A binder for this site on a C-type lectin domain-containing protein from Percomorphaceae had to grip a surface built mostly from loops. Aromatic and aliphatic side chains lay among charged groups and exposed backbone, so covering the nonpolar patches also meant finding partners for polar atoms otherwise satisfied by water.

Target sequence: MFWSGSVPHDFQWVDAEHACIKVGGNLASIHSPEENVFLAQLIERVTGHRLHTWIGGHDAVREGTWLWSDGTEFDYVRWSLGEPNNYGIEHCIEMNWGGNYWNDQKCHHGKPFVCAKDL

Starting 91-residue minibinder: MKTTEKKLKLSDGREIIVRIEYENGIFKVKLKLADGSVSANAYFNSPENLEEKDKAGQVKFIKSPEEKEFFKEVLKPESKNQIIEELKKLQ

All structures and binding effects described here were predicted by computation, and none was measured.

Initially, binder Ile26, Asn41, Tyr43, Phe44 and Asn45 lay along the target loop from Phe74 to Pro84, while binder Gln58, Ile62 and Lys63 covered target Leu81, Trp97 and Tyr101. Each trial applied one or more swaps to the baseline, the best binder so far.

## Trial 1

Ile26→Leu scored below the baseline. Isoleucine had rested against target Phe74, Asp75, Tyr76 and Val77, whereas the leucine variant could not be placed reliably. Because the two residues are isomers, shape probably mattered here.

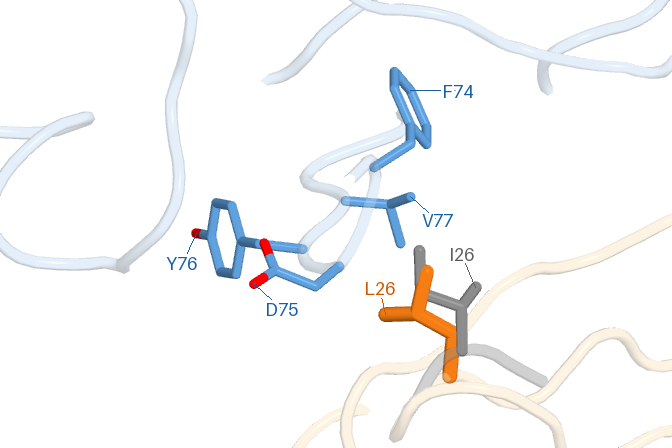
Ile26→Leu, with the old side chain gray, the new one orange, and target Phe74, Asp75, Tyr76 and Val77 blue. In every panel, a dashed line is a polar contact in that particular model; some don't hold up in repeat predictions, and the text doesn't count them.

## Trial 2

With Asn45→His, computed binding went down sharply. The asparagine had touched target Tyr76 and hydrogen-bonded to the Val77 backbone. No dependable complex emerged with histidine, whose ring may have been unable to reproduce the amide's geometry.

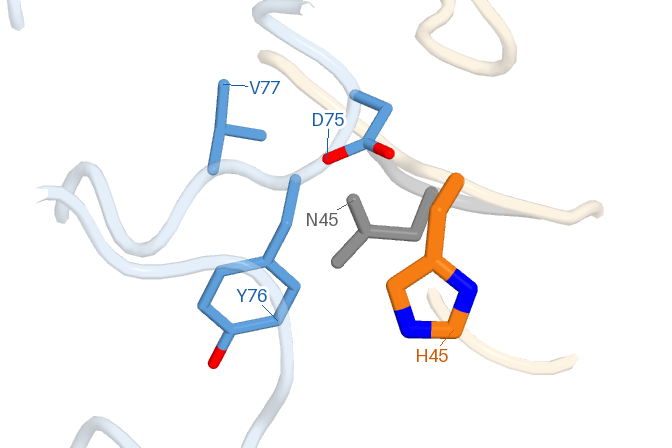
Asn45→His, overlaid on the earlier pose beside target Asp75, Tyr76 and Val77.

## Trial 3

Ile62→Val scored above the baseline and was carried forward. Both side chains lay against target Leu81, so that contact did not explain the gain. In the new baseline, binder Lys63 also formed salt bridges with target Glu83 and Glu90, perhaps because its smaller neighbour let the loop settle differently.

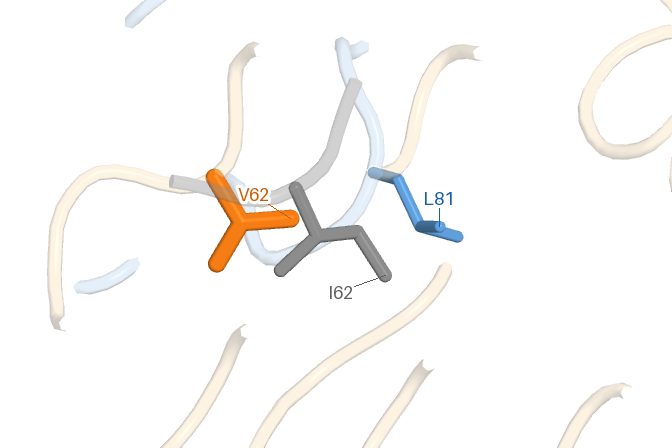
Ile62→Val beside target Leu81.

## Trial 4

Gln58→Trp/Phe61→Lys lowered computed binding. Gln58 had hydrogen-bonded to target Ser80 and the Gly98 backbone, and Phe61 had covered target Trp97 and Gly98. The variant's placement was uncertain, and either added bulk or lost aromatic packing could have been responsible.

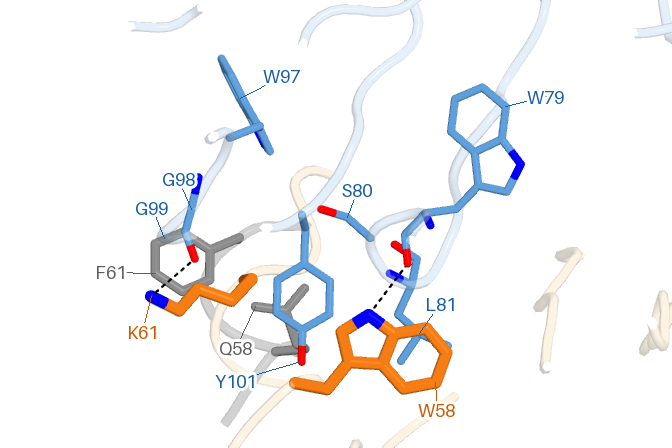
Gln58→Trp/Phe61→Lys near target Ser80, Leu81, Trp97, Gly98 and Tyr101.

## Trial 5

The Asn45→Phe/Lys63→Gly variant scored far below the baseline and had no well-defined bound position. It gave up both the amide that bonded to target Val77 and the charge that paired with target Glu83 and Glu90. The two effects could not be separated.

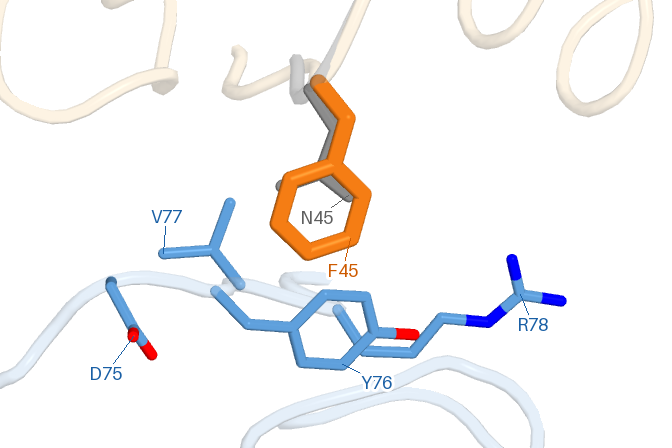
Asn45→Phe, overlaid on the earlier pose near target Asp75 through Arg78.

## Trial 6

Computed binding fell steeply with Gln58→Phe/Lys63→Val. The original side chains had made polar contacts, glutamine with target Ser80 and Gly98, and lysine with target Glu83, Glu90 and Asn103. Hydrocarbon replacements cannot supply these, which may explain why no reliable arrangement was found.

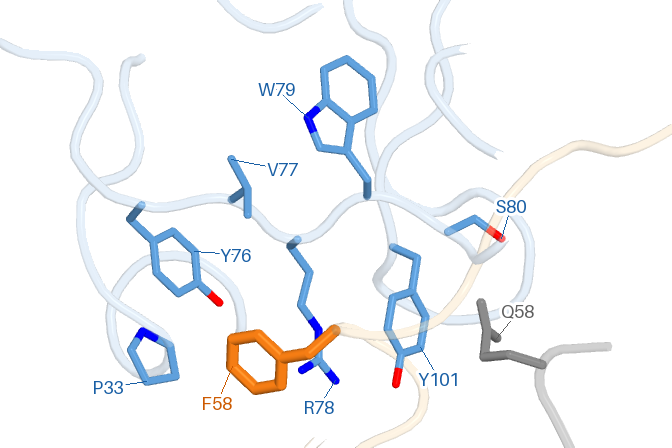
Gln58→Phe, superimposed on the earlier pose near target Trp79, Ser80 and Tyr101.

## Trial 7

Asn45→Phe/Val62→Gly came in far below the baseline, with no trustworthy placement. Phenylalanine lacked the asparagine's means of bonding to the target Val77 backbone, while glycine removed the side chain touching target Leu81 and may have loosened the binder loop.

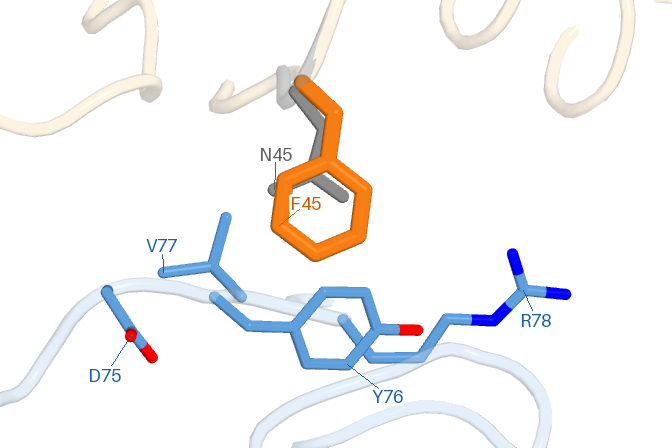
Asn45→Phe, superimposed on the earlier pose beside target Asp75 through Arg78.

## Trial 8

After Asn41→Ile/Asn45→Asp, computed binding went down heavily. Asn41 had bonded to the target backbone at Gly82 and Pro84, and Asn45 at Val77, but the variant's contacts were unresolved. Neither new side chain can ordinarily donate a hydrogen bond, and aspartate may also have been repelled by target Asp75.

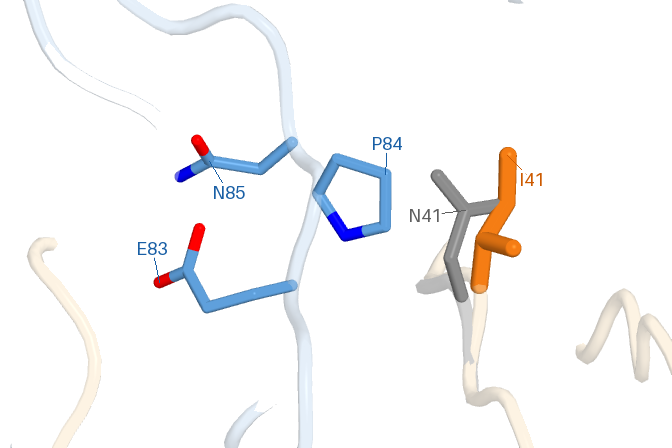
Asn41→Ile, overlaid on the earlier pose near target Glu83, Pro84 and Asn85.

## Trial 9

Ile26→Thr/Phe61→Tyr scored far below the baseline. Both swaps put a hydroxyl into a packing site, position 26 against target Phe74 through Val77 and position 61 against target Trp97 and Gly98. Burying polar groups may have been costly, but no dependable structure was available to show this.

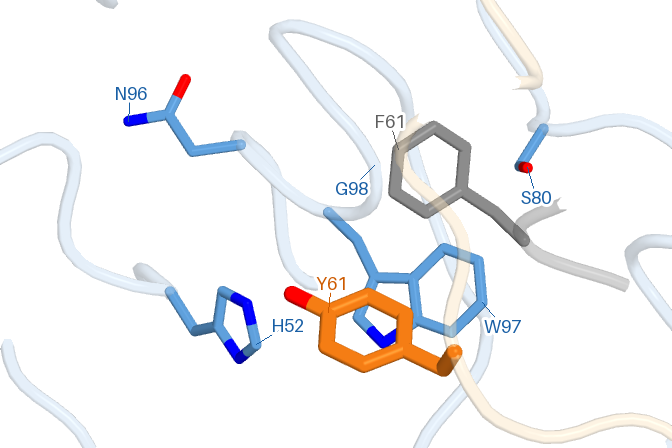
Phe61→Tyr, overlaid on the earlier pose near target Asn96, Trp97 and Gly98.

## Trial 10

Lys63→Asp sent computed binding far down. Lysine had lain against target Trp97, bonded to Asn103 and paired with Glu83 and Glu90. The variant found no convincing position, consistent with a short, negative side chain being repelled by this acidic patch.

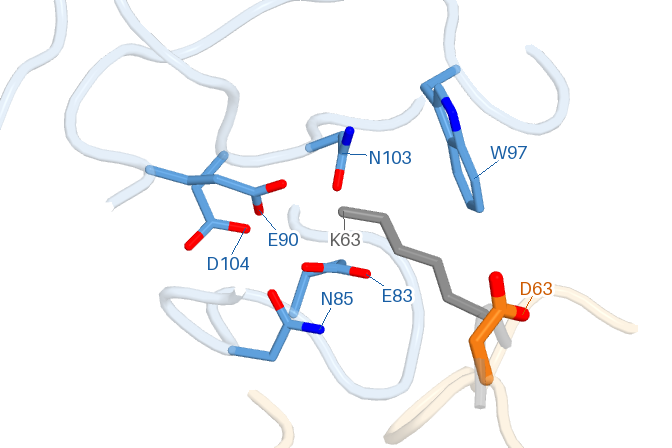
Lys63→Asp, superimposed on the earlier pose among target Glu83, Glu90, Trp97, Asn103 and Asp104.

## Trial 11

With Gln58→Ser/Glu67→Arg, computed binding went up, and both swaps entered the baseline. Serine kept the packing with target Leu81 and Tyr101 and traded hydrogen bonds to Ser80 and Gly98 for one to Tyr101. Position 67 went from grazing target Gly82 to grazing Asn85. Its charge reversal may have suited the acidic surroundings, although neither swap was tested alone.

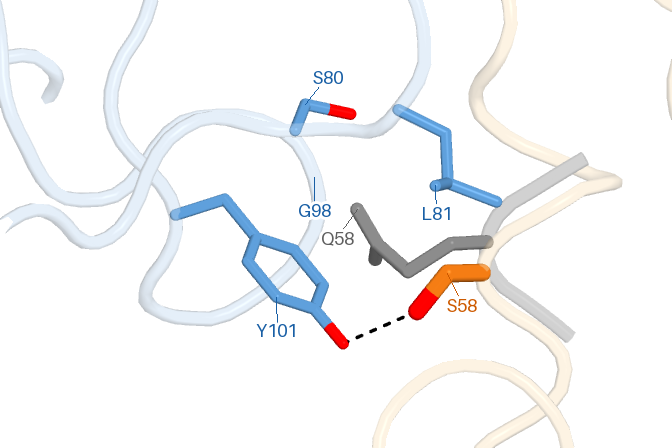
Gln58→Ser with target Ser80, Leu81, Gly98 and Tyr101.

## Trial 12

On its own, Ile26→Thr scored far below the baseline. Threonine kept contact with target Val77 but lost Phe74, Asp75 and Tyr76, suggesting that it was too small or polar for this patch. Elsewhere, binder Asn41 lost its bond to target Pro84, and binder Ser58 left target Tyr101. A salt bridge gained between binder Lys63 and target Glu90 did not compensate.

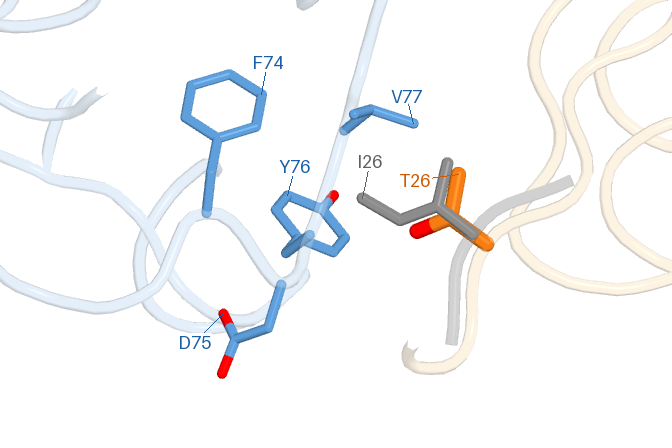
Ile26→Thr beside target Phe74 through Val77.

## Trial 13

Phe44→Leu brought computed binding down. The ring had packed against target Leu81, whereas leucine only brushed Val77, and binder Ser58 also lost contact with target Leu81. Poorer coverage of that leucine was a plausible cause.

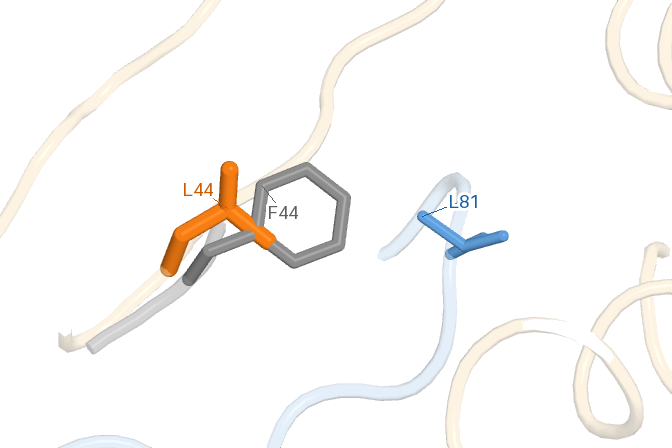
Phe44→Leu beside target Leu81.

## Trial 14

The Leu50→Phe/Phe71→Met variant scored above the baseline and replaced it. Leu50 had made no consistent contact, but phenylalanine reached target Leu81, while methionine preserved the packing of position 71 against target Leu81 and Gly82.

New hydrogen bonds joined binder Lys28, Asn41 and Tyr43 to target Gly64, Glu83 and Trp66, respectively. Binder Ser58 and Val62 left target Leu81, and the serine lost its bond to target Tyr101. The gain may have reflected this wider repacking and could not be assigned to either swap.

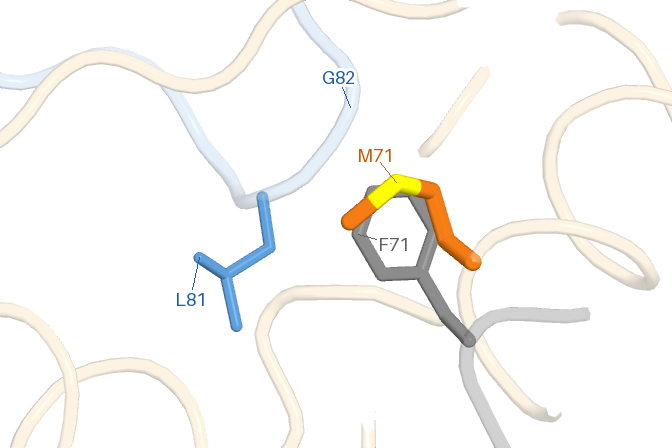
Phe71→Met with target Leu81 and Gly82.

## Trial 15

Computed binding rose with Asn49→Glu, which was retained. Asparagine had only skimmed target Arg78, whereas glutamate formed a salt bridge with it, the likely source of the gain. Binder Ala42 also met target Leu81, and binder Asn45 bonded to the target Asp75 backbone. Against this, binder Lys53 approached the like-charged target Arg78, and binder Ile26 and Tyr43 lost target Tyr76 and Trp66, respectively.

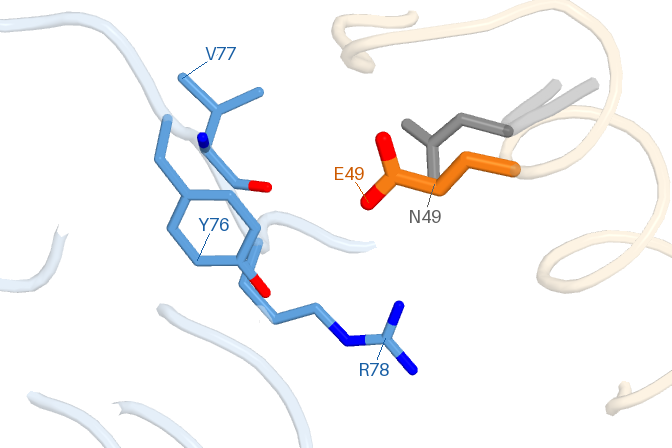
Asn49→Glu near target Tyr76, Val77 and Arg78.

## Trial 16

Asn45→Tyr scored far below the baseline. Tyrosine still touched target Tyr76 but lost the hydrogen bonds to the Asp75 and Val77 backbone, suggesting that packing could not substitute for them. Binder Ile26 also lost target Phe74, while binder Lys53 gained contact with target Tyr101.

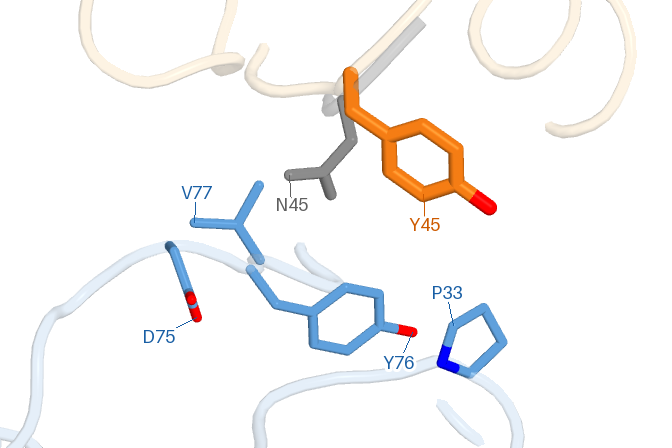
Asn45→Tyr with target Pro33, Asp75, Tyr76 and Val77.

## Final design and site preferences

The best design came from trial 15 and carried Asn49→Glu/Leu50→Phe/Gln58→Ser/Ile62→Val/Glu67→Arg/Phe71→Met. It scored far above the starting design, and its interface was predicted with confidence.

Final sequence: MKTTEKKLKLSDGREIIVRIEYENGIFKVKLKLADGSVSANAYFNSPEEFEEKDKAGSVKFVKSPERKEFMKEVLKPESKNQIIEELKKLQ

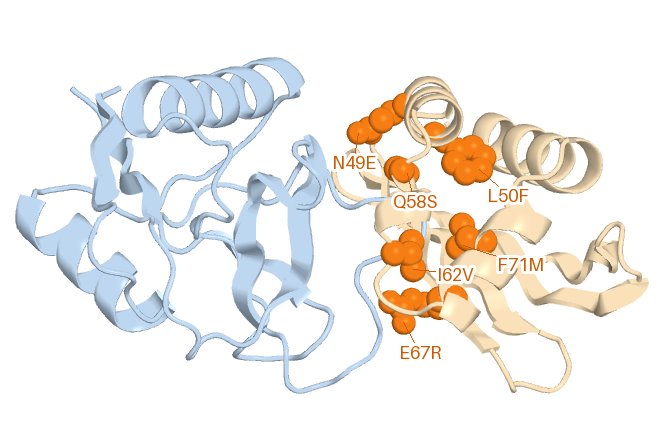
The final complex, with the target pale blue, the binder pale orange and side chains that differ from the start as orange spheres.

Along the target loop from Phe74 to Pro84, the predictions favored a close fit and hydrogen bonds to exposed backbone. Binder position 26 preferred isoleucine to leucine or threonine. Position 45 preferred the small amide of asparagine, as every variant replacing it scored far lower. Binder Asn41 paired with the target backbone at Gly82 and Glu83, and binder Tyr43 covered target Trp79 and Pro84.

Around target Leu81, the favored design placed nonpolar groups, including binder Ala42, Phe50, Met71 and Leu75, with compact Ser58 and Val62 in the adjoining binder loop. Its charges largely complemented the target's: binder Glu49 and Glu52 met target Arg78, binder Lys63 met target Glu90 and Asp104, and binder Arg67 met target Glu83. Support for Phe50, Ser58, Arg67 and Met71 came only from paired swaps.

The predictions argued against rings at binder position 45, leucine in place of Phe44 and a negative charge at 63. Large aromatics at 58 also fared poorly, although they were tried only alongside other swaps.